Designing a minibinder against a RusA family endonuclease

An exposed strand edge offers backbone groups that need hydrogen-bond partners, while the side chains around it mix oily and charged surfaces. How can one small protein satisfy them all? That is the problem on this RusA family crossover junction endodeoxyribonuclease from Mycobacteriales, where a 66-residue binder lies along a strand and the neighboring helix. All structures and outcomes here come from computation, and real binding may differ.

Target sequence: MTYTLTVDIRKPPLTANEMRRAHYRTIAQKKKEAAEPVAWLVRQHQIPMLERVDVTVTWFAPDARRRDSDSLGPYCKAVLDALVAAQVLRDDDSRYVRQTAMRVEIDRTRPRIEIELKEVTE

Starting binder: QETIRAVVLVRESVERIAGGNPEVLQLILDYAREVNPGYSPNYPAFTEEEYDELMRRIRALAAAQQ

Backbone model:
């Protein structure tokens, strides 16, 4: 079973650079902006608890500017925390999340973030 | 391979899609309420099929206004 959860935003609300430079209240707000859309997707679609997953976070960026895929790290962590809080994951360690991949692609017509949860069947 | 696809809008995307047209904004909110009994105006969420239908309705509204 694979779940693809799309957040229709042009850029991640929180990046590695922002984690280093922003005030703590700004970081807390951006973590909330990352987590709330995920919580609503889980609730709306009644996504069940998954025993173990591979997680892929893909940002489809609106332009071809140079971007490091690991700049998604703080966003990806906020997503995992949101999935744990929503009881889709029991926890975010290797017992329940086999791997996490962070990707940057380009889509000028529909910039977005896709969160893929692929159940591990082995 | 079975796949479930879902979409959530954030405030920026709702505003962008509405493009300052209050009738389009109202359409987005009304459709979100129709398909989601626990609807949130801040985070309208849809299946991929519901999102495609929303876009079809928005295009029809824009055509009717021209």
């Amino acid at each position: 079973m694979t779940y693809t959860l799309t957040v229709d935003i042009r850029k991640p609300p929180l990046t590695a650079n922002e984690m280093r430079r922003a005030h703590y209240r700004t970081i807390a707000q951006k973590k909330k902006e990352a987590a709330e859309p995920v919580a609503w997707l889980v609730r709306q679609h009644q996504i069940p608890m998954l025993e173990r997953v591979d997680v892929t976070v893909t940002w489809f960026a609106p332009d071809a500017r140079r971007r490091d895929s690991d700049s998604l790290g703080p966003y990806c962590k906020a997503v995992l925390d949101a999935l744990v809080a929503a009881q889709v994951l029991r926890d975010d360690d290797s017992r329940y999340v086999r791997q996490t991949a962070m990707r940057v692609e380009i889509d000028r017509t529909r910039p977005r973030i896709e969160i893929e949860l692929k159940e591990v069947t082995e | 391979q079975e796949t479930i696809r879902a979409v959530v809008l954030v405030r920026e995307s709702v505003e962008r899609i509405a493009g300052g047209n209050p009738e389009v904004l109202q359409l987005i909110l009304d459709y979100a309420r129709e398909v989601n009994p626990g609807y949130s105006p801040n985070y309208p969420a849809f299946t991929e099929e519901e999102y495609d239908e929303l876009m079809r309705r928005i295009r029809a509204l824009a055509a009717a206004q021209q």

Every mutation is made in the binder, on the running best, and is dropped unless said to be kept.

1. Does the V10→T + L29→R variant improve predicted binding? No, it is neither better nor worse. Binder V10 rests against target I9 and P37, whereas the more polar threonine holds only I9. Binder position 29, in the second helix, has no lasting target contact with either side chain.

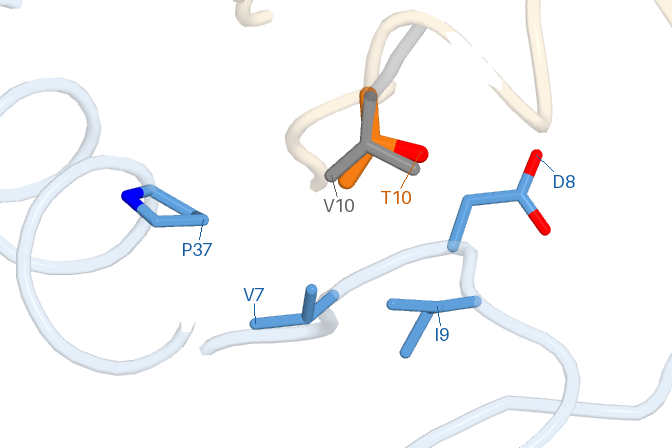
V10→T beside target V7, D8, I9 and P37, with the old side chain gray, the new one orange and the target blue. These views use one predicted model apiece and draw its polar contacts as dashes; some don't hold up in repeat predictions, and the text doesn't count them.

2. If the running best acquires V10→T + G38→L, which way would predicted binding move? Upward, and both are kept. Binder T10 touches target I9 and P37, as valine did. In a binder loop, G38 only grazed target W40 and R43, but leucine lies against R43 and its backbone hydrogen-bonds to target Q44. These new contacts may explain the gain, though neither mutation is tested alone.

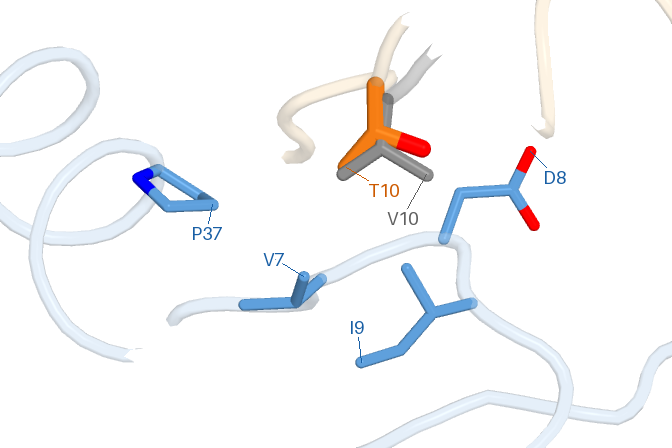
V10→T with target V7, D8, I9 and P37.

3. Will M55→A let the binder engage the target more strongly? No, less strongly in the model. Neither side chain maintains a target contact, yet the binder's hydrogen bonds to target Q44 shift from L38 to N36 and A45. Methionine may support the binder's own fold from its third helix.

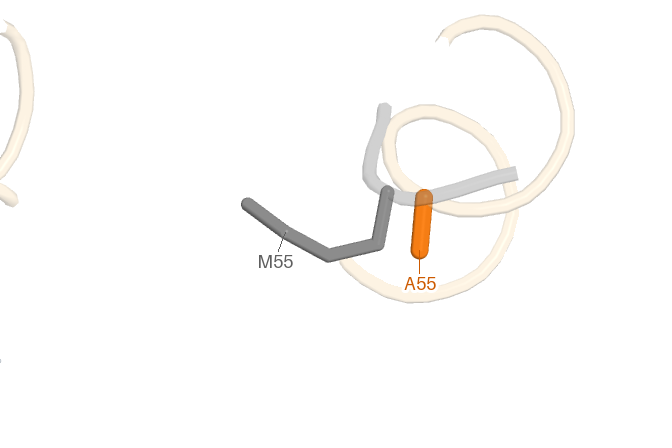
M55→A, with no target residue near enough to draw.

4. Does R5→K + L9→F push predicted affinity up or down? Down. On the binder's first strand, arginine lies against target T4, which lysine hardly reaches. Phenylalanine meets target D8 as leucine did. Elsewhere, binder S13 and N36 gain hydrogen bonds while L38 loses its hold on target R43 and Q44. Either mutation could be responsible.

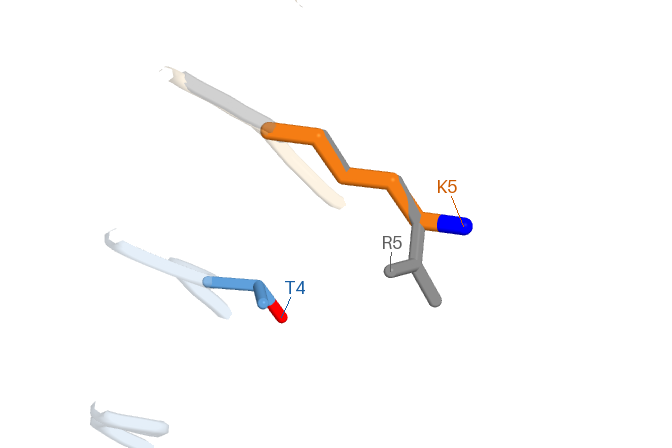
R5→K next to target T4.

5. Is Y43→F predicted to improve on the running best? No, it is a step backward. The ring in this binder loop still sits against target E36, P37 and W40, but without the hydroxyl its hydrogen bond to E36 disappears. That polar link probably matters alongside the aromatic packing.

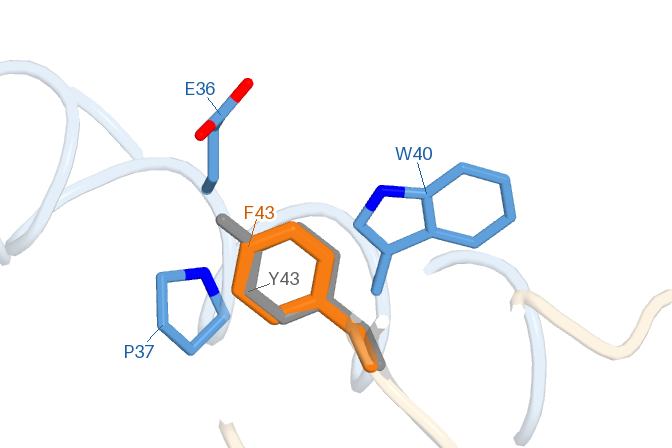
Y43→F among target E36, P37 and W40.

6. Does the E48→V variant represent a gain in modelled binding? No, a regression. Glutamate in the binder's third helix forms a salt bridge with target R110. Valine is short and uncharged and makes no stable contact in its place, so the lost charge pair is the likely cost.

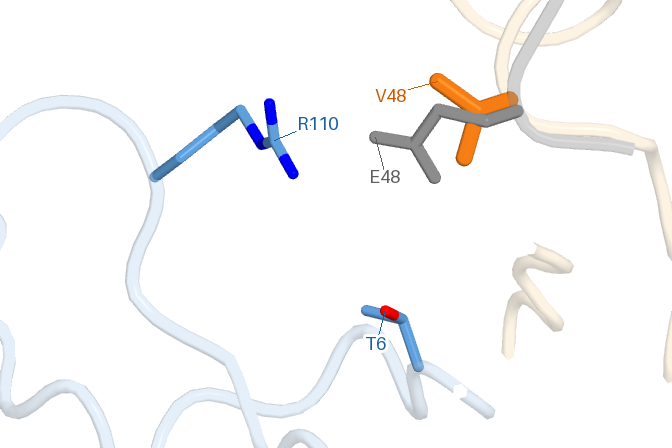
E48→V near target T6 and R110.

7. Suppose the running best takes on S40→W: where would predicted binding go? Sharply downward. Both serine and tryptophan in this binder loop touch the target's own W40, but with tryptophan, binder L38 leaves target R43. The large ring may displace the loop while finding no new partner.

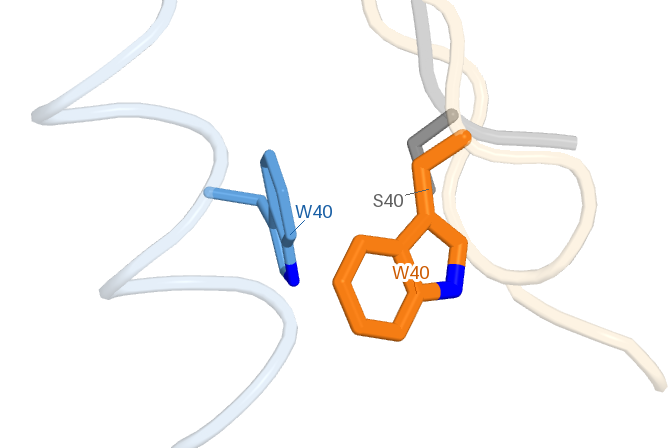
Binder S40→W facing target W40.

8. Will T10→W make for stronger engagement in the model? No, far weaker. Threonine fits against target I9 and P37, but with tryptophan the binder can no longer be placed reliably. Valine also fits here, suggesting room for a small branched side chain and little more.

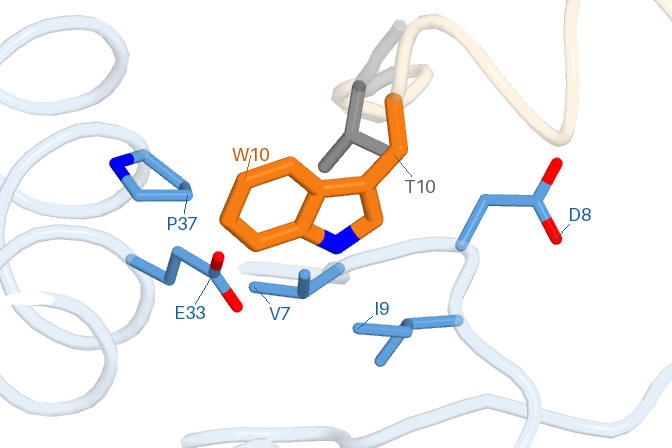
T10→W with target V7, D8, I9, E33 and P37.

9. Would you expect A45→Y + T47→N to raise or lower affinity? The prediction is much lower, with no trustworthy bound arrangement. On the binder's second strand, A45 sits against target Q44 and T47 skims target H45. Tyrosine may crowd the target helix, but its effect cannot be separated from the asparagine's.

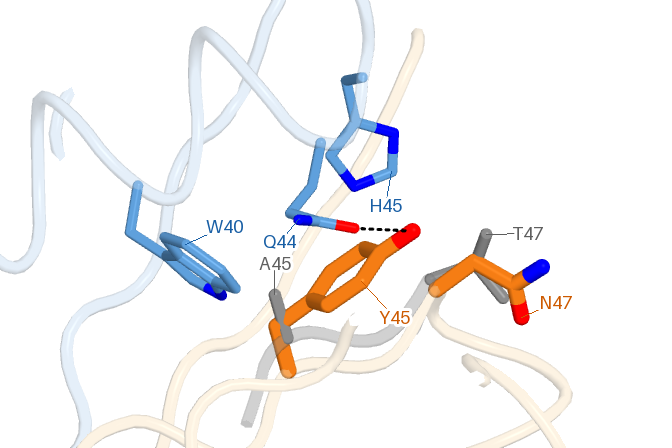
A45→Y + T47→N beside target W40, Q44 and H45.

10. Is R5→N + L38→Q predicted to be an advance? No, a large step backward. Asparagine scarcely meets target T4, where arginine packed. Glutamine gives up leucine's packing on target R43 and backbone bond to Q44, merely brushing the helix. Binder N36 gains a hydrogen bond to Q44, but the two losses together seem to outweigh it.

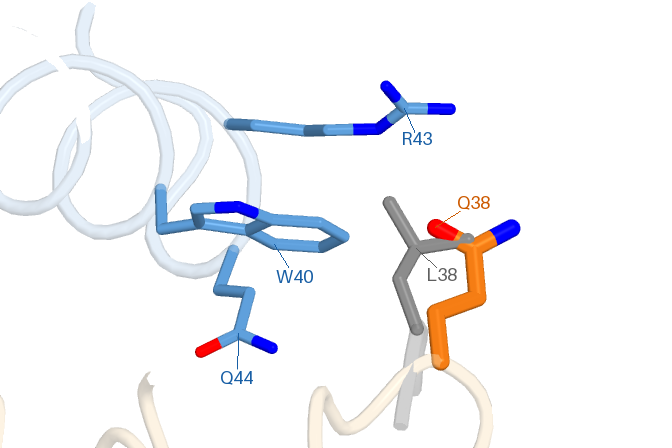
L38→Q near target W40, R43 and Q44.

11. Does T3→E improve computed binding? Yes, and it joins the running best. Threonine on the binder's first strand leans on target T2, whereas glutamate only brushes target M1, T2 and T4. These contacts do not explain the improvement.

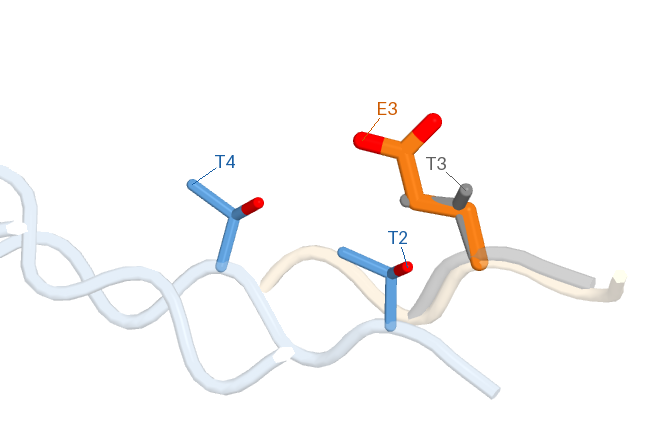
T3→E alongside target T2 and T4.

12. With S13→K added, which direction would predicted binding take? Steeply downward, leaving no dependable placement. Serine in the binder's first helix tucks against target D8 and hydrogen-bonds to its backbone. Lysine might seem a natural partner for aspartate, but it is probably too long for such close quarters.

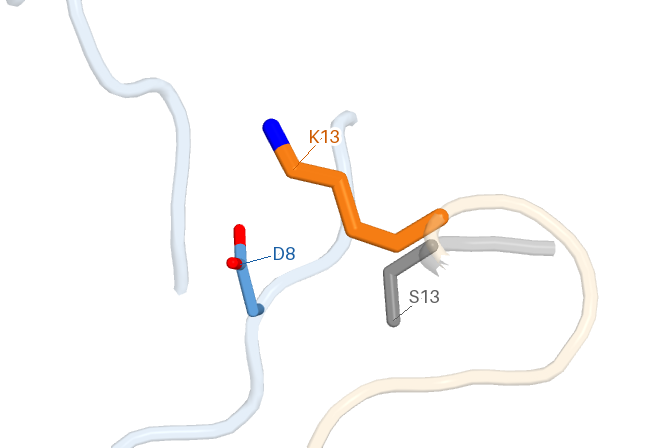
S13→K next to target D8.

13. Will I4→P let the binder grip more strongly? No, far less strongly by prediction, and the complex becomes uncertain. Isoleucine packs against target M1 and Y3 while its backbone pairs with target T2 and T4. Proline has no amide hydrogen to donate and fits strands poorly, so it likely breaks that pairing.

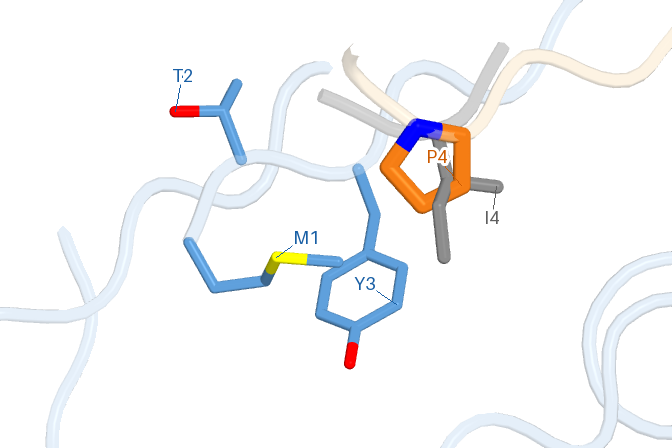
I4→P with target M1, T2 and Y3.

14. Does R5→A send expected affinity up or down? Far down. In the current running best, arginine both covers target T4 and forms a salt bridge with target E114. Alanine has no charge and hardly touches T4. This lone mutation suggests that arginine's reach and charge matter, consistent with the paired mutations to lysine and asparagine.

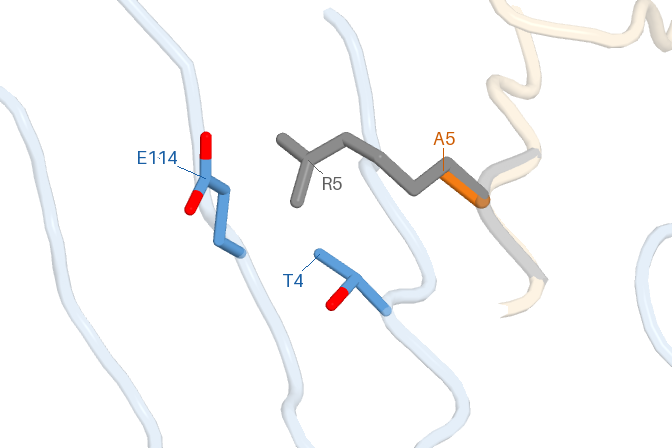
R5→A near target T4 and E114.

15. Is S40→P predicted to beat the running best? No, it falls behind. Proline loses serine's contact with target W40, and binder L38 loses its backbone bond to target Q44. Like tryptophan, it may disturb the loop's shape, in this case by constraining the backbone.

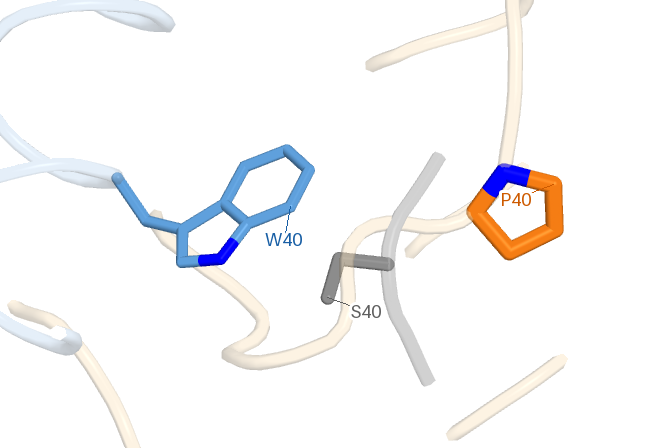
Binder S40→P beside target W40.

16. Does the A6→F variant bind better in the model? Yes, and it is carried forward. The binder strand keeps its backbone bonds to target T4 and T6. Alanine touched target H45, but phenylalanine also reaches L41 and I47, plausibly filling a hydrophobic pocket. Elsewhere, binder E3 gains a hydrogen bond to target T4, and N36 and Y43 to target Q44. The gain comes despite binder L38 releasing target R43 and Q44, and binder Y51 loosening from target R110.

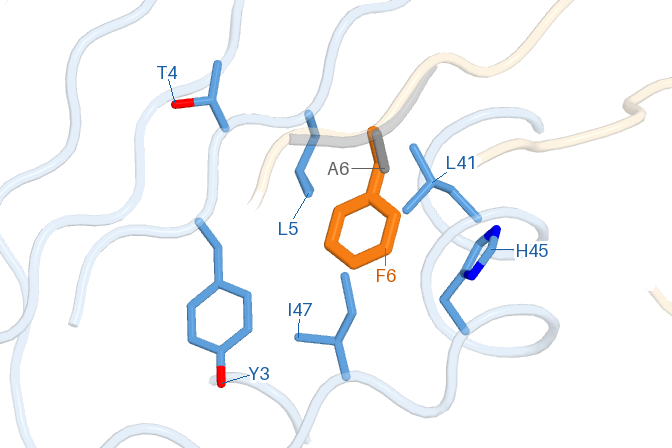
A6→F among target Y3, T4, L5, L41, H45 and I47.

17. If the running best gains Y51→E, where would predicted binding head? Downward. Tyrosine in the binder's third helix now only grazes target R110, and glutamate forms a salt bridge with it. However, binder A45 loses its backbone bond to target H45. The ring may help hold the binder's shape, which an exposed charge pair would not replace.

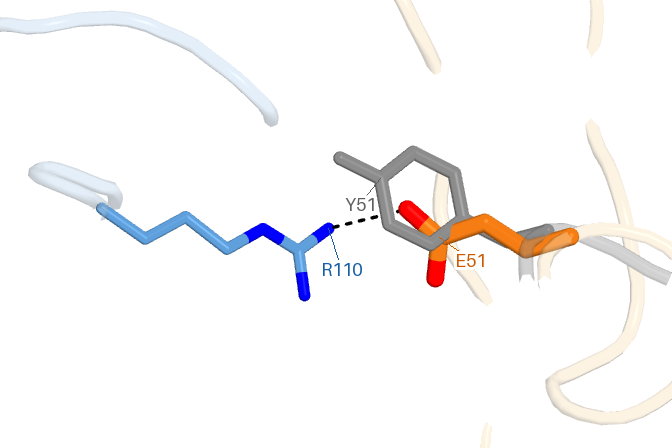
Y51→E next to target R110.

18. Will V8→H strengthen modelled engagement? No, it weakens greatly, and no convincing complex emerges. Valine pairs its backbone with target T6 and D8 and nestles against target V7, P37 and L41. Histidine is probably too bulky and polar for this oily recess.

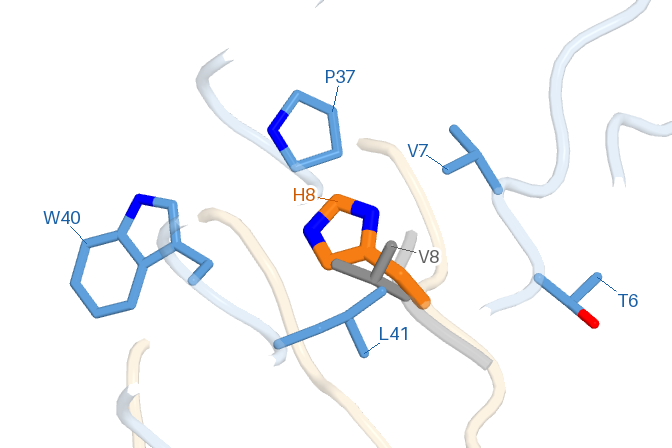
V8→H with target T6, V7, P37, W40 and L41.

The best design carries T3→E + A6→F + V10→T + G38→L. It is predicted to bind far better than the start, and its interface is modelled with confidence.

Final binder: QEEIRFVVLTRESVERIAGGNPEVLQLILDYAREVNPLYSPNYPAFTEEEYDELMRRIRALAAAQQ

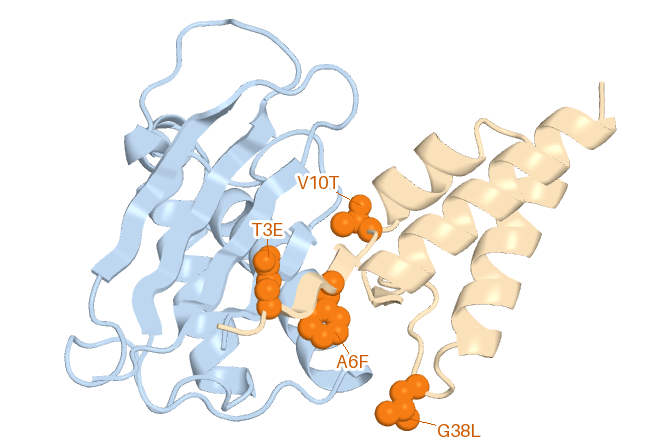
The final complex, with the target pale blue, the binder pale orange and side chains that differ from the start as orange spheres.

So what does this target want? The predictions favor an unbroken binder strand, with E2, I4, F6 and V8 pairing along the target backbone from T2 to D8. Its side chains should be hydrophobic and sized to their sites: isoleucine at 4, compact valine at 8, and phenylalanine at 6 reaching target L41, H45 and I47. Glutamate is favored over threonine at binder position 3, for unclear reasons.

Around that strand, the predictions favor binder R5 against target E114, E48 near target R110, and Y43 with its hydroxyl toward target E36. Binder R16 pairs with target D8, though it is never varied. Small residues suit binder positions 10, 13 and 40, and perhaps 45. Leucine at 38 is less certain, since it arrives with another mutation and its contacts later fade.

The predictions disfavor proline at binder positions 4 and 40, bulk at the close-fitting sites, and replacing binder Y51 or M55, which may support the fold even with little target contact.